The surface this nanobody covers is a patch of beta strands and adjoining loops on the alpha-beta domain of a legume protein related to ribosomal protein uL6. It carries exposed phenylalanines and valines, with several lysines nearby. All structures and binding effects described here are computed estimates that experiments would have to confirm.

Target sequence: MEAKYFRFLKIVGVGYKARAEAAGRLLLLKLGYSHEVELTVPPAVRVFCFKNNVVCCTGIDKQRVHQFAATVRNCKPPEVYKGKGIMYVDEVIKKKQGKKSK

Starting nanobody: QVQLQESGGGLVQAGGSLRLSCAASGTIHSLIAMGWYRQAPGKEREFVATIFEGGRTMYADSVKGRFTISRDNAKNTVYLQMNSLKPEDTAVYYCAVLDDDDDDYVPAEFYWGQGTQVTVSS

This is the structural model for those sequences.
């Protein structure tokens, strides 16, 4: 199993879900629309889903991994106030020490 | 709110072995991914290995066959067994974990350790 780049997304919202099918070549998203959003995963990218609300995009090509992750995020960008939607979760978004003091 | 404690780094001769450990503590919900990255001077941080909560593992091509990642879920600890070390493996190794709260309104959070130096001499 070969990988070099990862992009994680969290799907935030009641009833919002993600699942991967076709061995990680098809991503299906329930995002509160009247229909399920269906995304074909390009050959250079593989997806895995965890707990129906975390999506991992991985591959050896950084640009293609990030491009697909952006496509996923753009299906339901986060709302201004509540933050519902699809959000990136990676080292660029989060600080290593967190925000809480002991 | 996850704290990571790395250990096991050091100086070793080429061909030798080291075992890195990283223990997670604090407020932990579900560590869906635990892994290792490394950064050599003047280079970008690069992926080394990851292990997911289901046991699936992935490795960078440069370490495949030489490094083995494992985790102990009871101890919230990830290990990296590094064999057949080469001078190009010299880097600061960072532990990283992805903790996911089951709350639908709370984002998953990625946490990093402070890094441990691995130096492989010829």
């Amino acid at each position: 199993m070969e990988a070099k780049y990862f992009r994680f997304l969290k799907i935030v919202g009641v009833g919002y879900k993600a699942r991967a099918e076709a061995a990680g070549r098809l991503l299906l998203l329930k995002l509160g629309y009247s229909h399920e959003v269906e995304l074909t995963v390009p050959p250079a990218v593989r997806v895995f889903c965890f707990k129906n609300n975390v999506v991992c995009c991985t591959g050896i090509d950084k640009q293609r991994v990030h491009q697909f992750a952006a496509t996923v995020r753009n299906c339901k960008p986060p709302e201004v106030y509540k933050g519902k939607g699809i959000m990136y979760v990676d080292e660029v978004i989060k600080k290593k020490q967190g925000k809480k003091s002991k | 709110q996850v704290q990571l404690q790395e250990s096991g780094g050091g100086l070793v001769q080429a061909g030798g072995s080291l075992r890195l450990s990283c223990a997670a503590s604090g407020t932990i919900h579900s560590l869906i991914a635990m892994g290792w990255y490394r950064q050599a001077p003047g280079k970008e941080r690069e992926f080394v290995a990851t292990i997911f909560e289901g046991g699936r593992t992935m490795y960078a091509d440069s370490v495949k066959g030489r490094f083995t990642i494992s985790r102990d879920n009871a101890k919230n600890t990830v290990y990296l067994q590094m064999n057949s070390l080469k001078p190009e493996d010299t880097a600061v190794y960072y532990c990283a974990v992805l903790d996911d709260d089951d709350d639908d309104y709370v984002p998953a959070e990625f946490y990093w350790g402070q890094g441990t130096q691995v130096t492989v001499s010829s």

Residues are numbered sequentially along each chain, not by an antibody scheme. Substitutions are always in the binder, and each variant is compared with the parent, the best design up to that point.

Q: Phe52, in CDR2, packs against target Phe8 and Phe50. Might the Phe52→Asn variant be expected to bind more poorly?

A: Yes, much poorer binding is expected. No reliable bound pose emerges. A small polar amide probably cannot replace a nonpolar ring between the target's aromatic side chains.

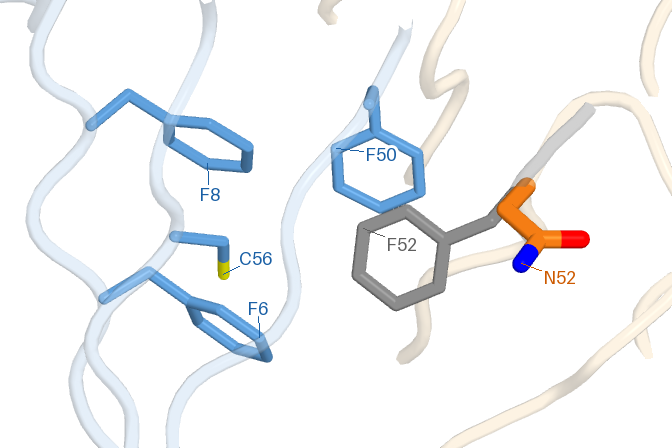
Phe52→Asn, laid onto the parent's pose, with the old side chain gray, the new one orange and target Phe6, Phe8, Phe50 and Cys56 blue. Dashes in these pictures mark polar contacts in a single prediction; the discussion ignores those that don't recur across predictions.

Q: Glu109, in CDR3, only grazes target Val89. Does Glu109→Ser improve predicted binding?

A: Yes, and this variant becomes the parent. Serine brushes target Val89 and Ile93, too lightly to explain the gain. Shedding a charge from a very acidic loop may help.

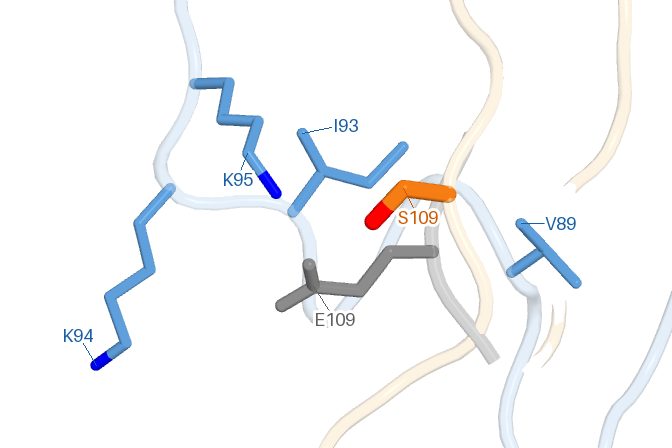
Glu109→Ser with target Val89, Ile93, Lys94 and Lys95.

Q: Assume Ile32→Met is introduced in CDR1, where isoleucine rests on target Phe50, Lys51 and Val54. Is binding predicted to drop?

A: Yes, it is predicted to drop steeply. The binder has no dependable placement. Methionine is also nonpolar, but its longer, unbranched chain may fit this spot badly.

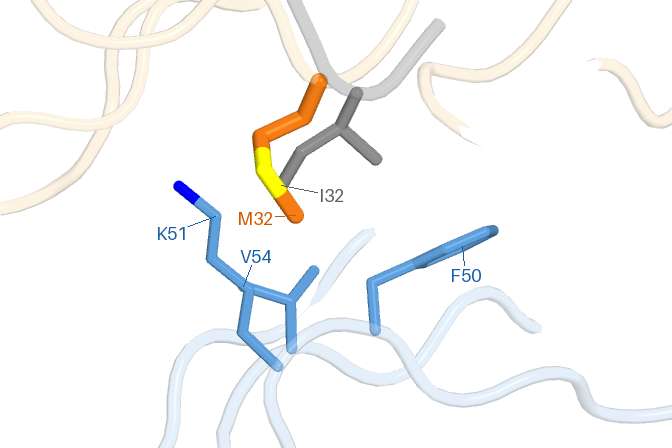
Ile32→Met with target Phe50, Lys51 and Val54.

Q: Ser30 in CDR1 lightly touches target Lys51, and Pro107 in CDR3 lies against target Val92. Might a variant with Ser30→Thr and Pro107→Ile be expected to bind more poorly?

A: Yes, far weaker binding is expected, with no convincing pose. Losing proline's rigid ring could loosen CDR3, but the two substitutions cannot be judged separately.

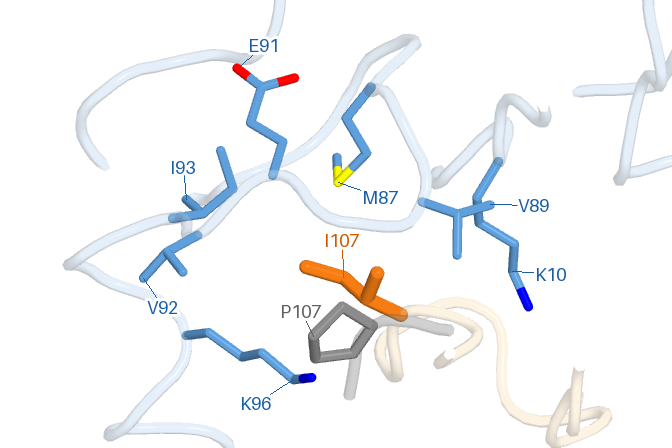
Pro107→Ile with target Lys10, Met87, Val89 and Val92.

Q: Does Phe52→Tyr, which adds a hydroxyl to the ring contacting target Phe8 and Phe50, improve predicted binding?

A: No, it makes predicted binding much worse, and the complex has no trustworthy arrangement. Taken with the asparagine result, this suggests a snug, nonpolar site with no place for a polar group.

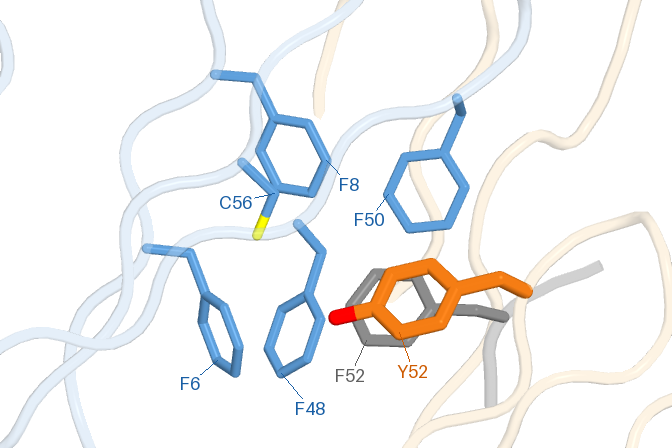
Phe52→Tyr with target Phe6, Phe8, Phe48, Phe50 and Cys56.

Q: Assume Glu53→Asp is introduced in CDR2, where glutamate leans on target Phe50. Is binding predicted to drop?

A: Yes, a large drop is predicted. Aspartate holds no steady contact, the binder shifts, and its Met58 leaves target Ala3. The charge is unchanged, so glutamate's extra carbon probably provides the reach to pack against the ring.

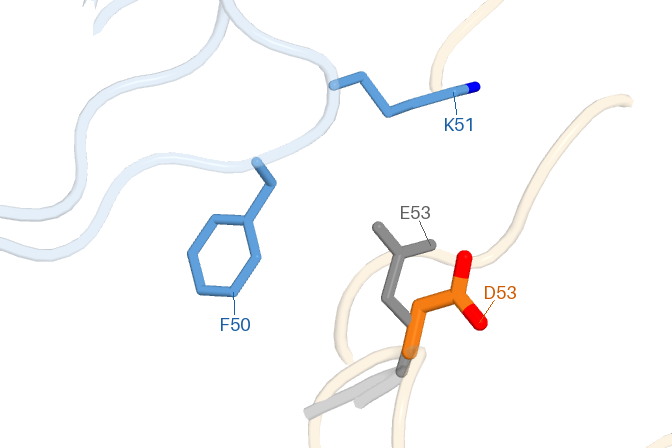
Glu53→Asp with target Phe50 and Lys51.

Q: Met58 in CDR2 nestles among target Met1, Ala3, Phe6, Phe48 and Thr58. Asp100 in CDR3 forms salt bridges with target Lys10 and Lys51. Might a variant with Met58→Phe and Asp100→Trp be expected to bind more poorly?

A: Yes, much poorer binding is expected, and no credible pose is found. Tryptophan brings bulk to a polar site and cannot form salt bridges, though this pair alone does not show which substitution is responsible.

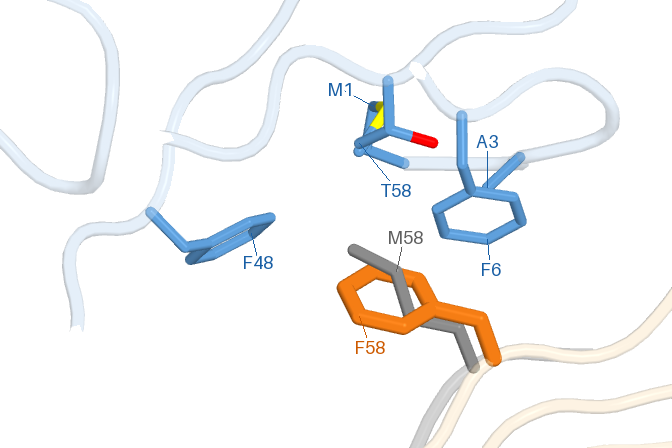
Met58→Phe with target Met1, Ala3, Phe6, Phe48 and Thr58.

Q: Phe110, in CDR3, sits against target Phe8 and Val89. Does Phe110→Leu improve predicted binding?

A: No, predicted binding is far worse. Leucine only skims target Val89. The binder's Ile32 also loses target Phe50, and its Ala108 loses target Val89. The broad aromatic ring seems to support packing well beyond its own position.

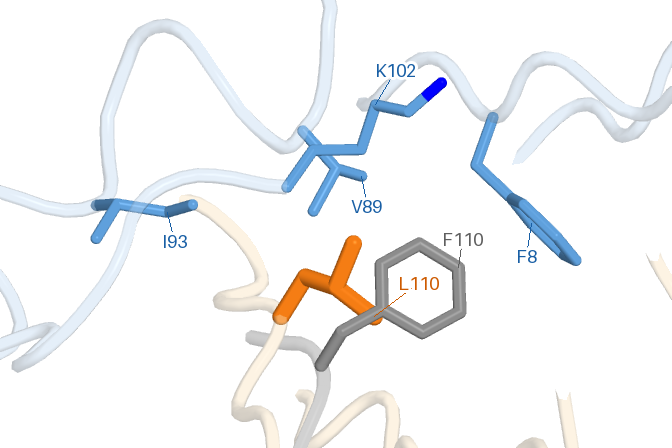
Phe110→Leu with target Phe8, Val89 and Ile93.

Q: Assume Asp104→Val and Val106→Ala are introduced in CDR3. Asp104 grazes target Val12 and Val14, while Val106 has a backbone hydrogen bond to target Lys10. Is binding predicted to drop?

A: No, it is predicted to rise, and both substitutions pass into the parent. Val104 forms a backbone-to-backbone hydrogen bond with target Gly13, and Ala106 keeps the bond to Lys10. Valine plausibly suits this nonpolar stretch better than aspartate, but either substitution could account for the gain.

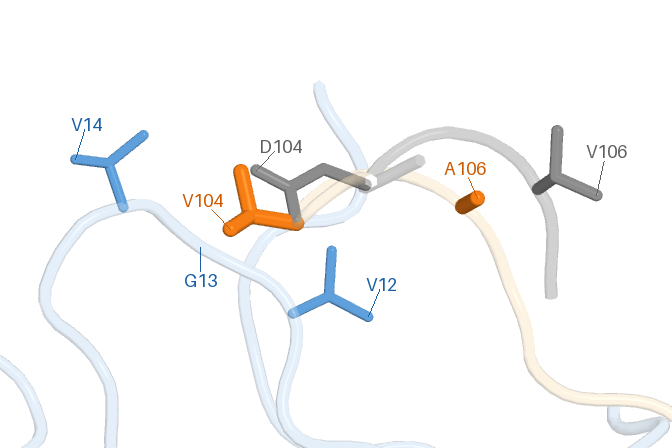
Asp104→Val and Val106→Ala with target Val12, Gly13 and Val14.

Q: Ile32 packs against target Phe50, Lys51 and Val54, and Asp100 pairs with the charges of target Lys10 and Lys51. Might a variant with Ile32→Thr and Asp100→Asn be expected to bind more poorly?

A: No; it is expected to bind better and becomes the parent. Thr32 retains the contact with target Phe50. Asn100 hydrogen-bonds to target Lys10 and Asn53 and touches Val54, while the binder's Asp102 gains a hydrogen bond to target Asn53. These bonds may make up for the lost salt bridges, and threonine keeps isoleucine's branching, but neither substitution is tested alone.

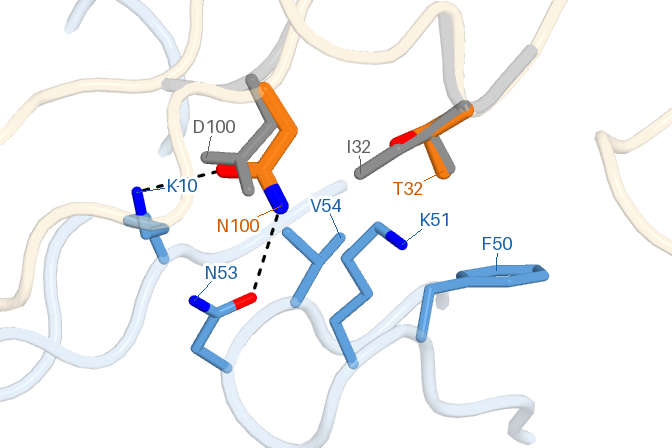
Ile32→Thr and Asp100→Asn with target Lys10, Phe50, Lys51, Asn53 and Val54.

Q: Met58 still contacts target Met1, Ala3, Phe6, Phe48 and Thr58. Does Met58→Phe by itself improve predicted binding?

A: No, it is roughly neutral in the prediction, so methionine stays. The ring keeps target Ala3, Phe6 and Phe48. The binder's Ala33 and Phe52 gain contacts with target phenylalanines, but Phe52 loses target Cys56, and its Phe47 and Tyr59 lose target Ala3. Gains and losses appear to cancel. This points to Asp100→Trp as the likelier problem in the earlier pair, although the parent has since changed.

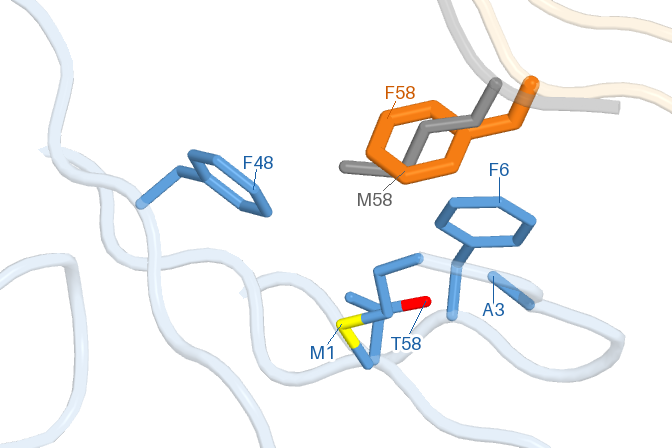
Met58→Phe with target Met1, Ala3, Phe6, Phe48 and Thr58.

Q: Assume Phe110→Arg is introduced. Phe110 covers target Phe8 and Val89 and has a backbone hydrogen bond to target Asp90. Is binding predicted to drop?

A: Yes, it is predicted to fall sharply, with no reliable pose. Arginine might seem a partner for Asp90, but a flexible, charged chain is probably a poor substitute for a ring on this nonpolar patch.

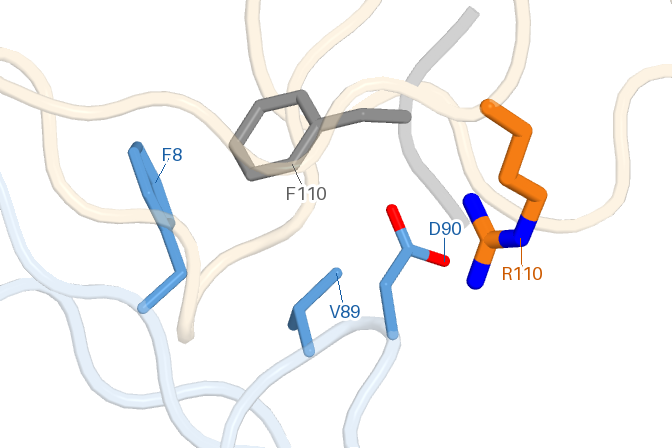
Phe110→Arg, laid onto the parent's pose, with target Phe8, Val89 and Asp90.

Q: Ser30 just reaches target Lys51, and Tyr59 in CDR2 forms a backbone-to-backbone hydrogen bond with target Ala3. Might a variant with Ser30→Pro and Tyr59→Phe be expected to bind more poorly?

A: Yes, far poorer binding is expected. Pro30 makes no lasting contact, while Phe59 bonds to the backbone of target Met1 and Ala3. The binder's Phe52 loses target Cys56, its Asn100 packs on target Lys10, and its Asp102 trades target Asn53 for a salt bridge with Lys51. These changes do not explain so large a loss. Proline may distort CDR1, but its effect is not isolated.

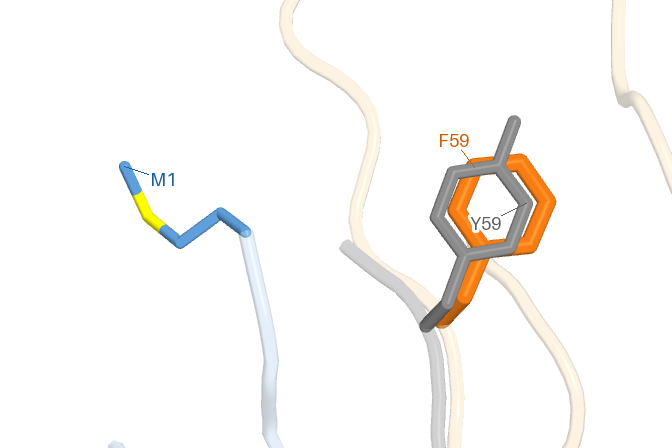
Tyr59→Phe with target Met1.

Q: In CDR3, Asp101 has a backbone hydrogen bond to target Lys10, and Phe110 contacts target Phe8, Val89 and Asp90. Does combining Asp101→Asn with Phe110→Asp improve predicted binding?

A: No, it makes predicted binding much worse, leaving the pose unresolved. Given the leucine and arginine results, losing the ring is the likely cause, and the new charge may repel target Asp90. The effect of Asp101→Asn remains unknown.

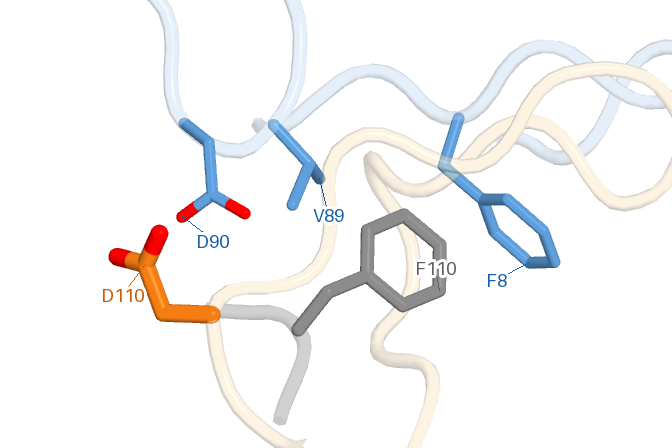
Phe110→Asp, laid onto the parent's pose, with target Phe8, Val89 and Asp90.

Q: Assume Asp103→Arg is introduced in CDR3, where aspartate makes only glancing contact with target Lys10. Is binding predicted to drop?

A: No, it is predicted to rise, and the variant becomes the parent. Arginine has no consistent target contact. The binder's Glu53 gains packing on target Phe50 and its Tyr105 on target Lys82, while its Val104 loses the hydrogen bond to target Gly13. The benefit seems indirect, perhaps because less repulsion within the acidic loop lets it settle differently.

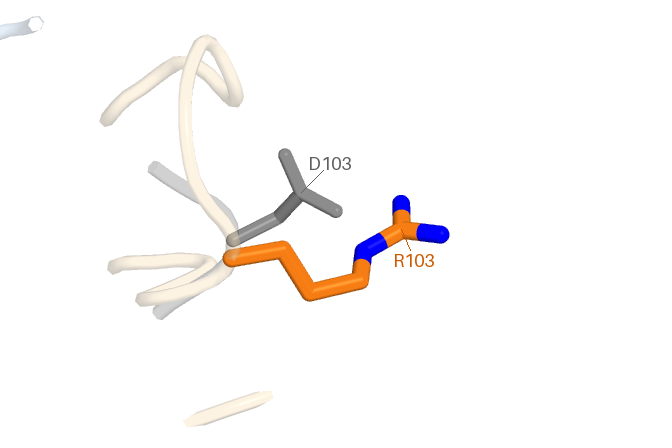
Asp103→Arg, with no target residue close enough to be drawn.

Q: Asn100 hydrogen-bonds to target Lys10 and Asn53 and touches Val54, while Ser109 brushes target Val89 and Asp90. Might a variant with Asn100→Tyr and Ser109→Trp be expected to bind more poorly?

A: Yes, much weaker binding is expected, and no dependable pose results. Either large ring could crowd the interface. The result echoes the variant with tryptophan at position 100, but both involve a second substitution.

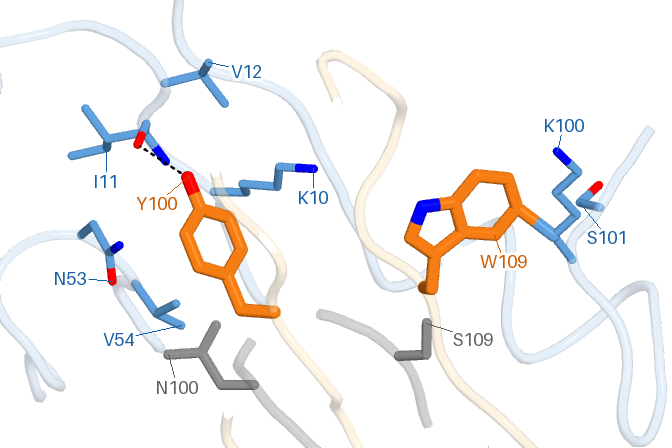
Asn100→Tyr and Ser109→Trp with target Lys10, Val12, Asn53, Val54 and Lys100.

Q: Asp102, in CDR3, lies against target Lys51. Does Asp102→Arg improve predicted binding?

A: No, predicted binding is far worse. Arginine finds no stable contact and the binder shifts, with its Phe52 losing target Cys56, its Glu53 losing target Phe50, and its Met58 losing target Thr58. Unlike position 103, this one packs against a lysine, so a positive charge is probably repelled.

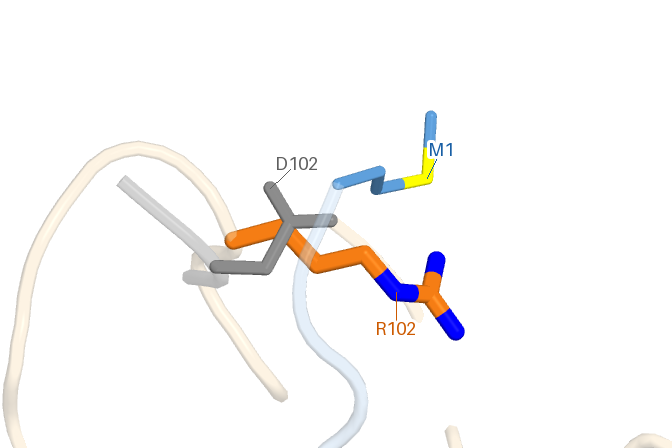
Asp102→Arg, with the old binder laid onto the new pose and target Met1 drawn.

The best design overall carries Ile32→Thr, Asp100→Asn, Asp103→Arg, Asp104→Val, Val106→Ala and Glu109→Ser. It is predicted to bind far better than the starting nanobody, and its interface is modelled with confidence.

Final nanobody: QVQLQESGGGLVQAGGSLRLSCAASGTIHSLTAMGWYRQAPGKEREFVATIFEGGRTMYADSVKGRFTISRDNAKNTVYLQMNSLKPEDTAVYYCAVLDNDDRVYAPASFYWGQGTQVTVSS

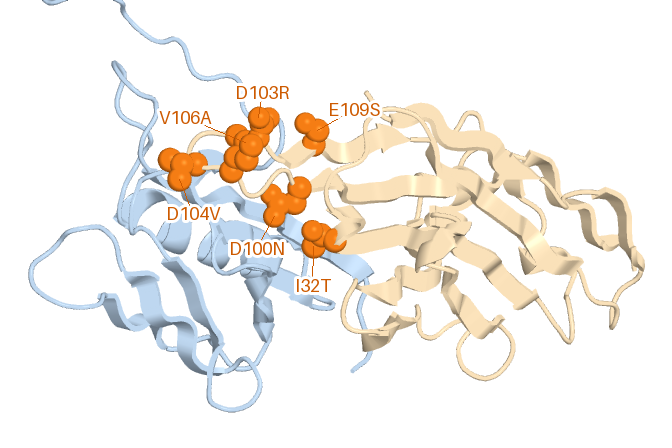
The whole final complex, with the target pale blue, the binder pale orange and side chains that differ from the start as orange spheres.

Against this target, the predictions favor close nonpolar packing on the exposed phenylalanines. Binder positions 52 and 110 do best as phenylalanine, the first against target Phe8 and Phe50 and the second against target Phe8 and Val89. Position 58 accepts methionine or phenylalanine beside target Phe6 and Phe48. Around target Phe50, the favored binder residues are a long glutamate at 53 and a compact, branched side chain at 32.

Near target Lys10, Lys51 and Asn53, the predictions favor a small hydrogen-bonding residue at binder position 100 and aspartate at 102, with the CDR3 backbone also bonding to Lys10. Removing acidic side chains that hardly touch the target, at binder positions 103, 104 and 109, accompanies better predicted binding. They disfavor polar groups at 52, loss of the ring at 110, a shorter chain at 53, methionine at 32, arginine at 102 and, less certainly, large aromatics at 100.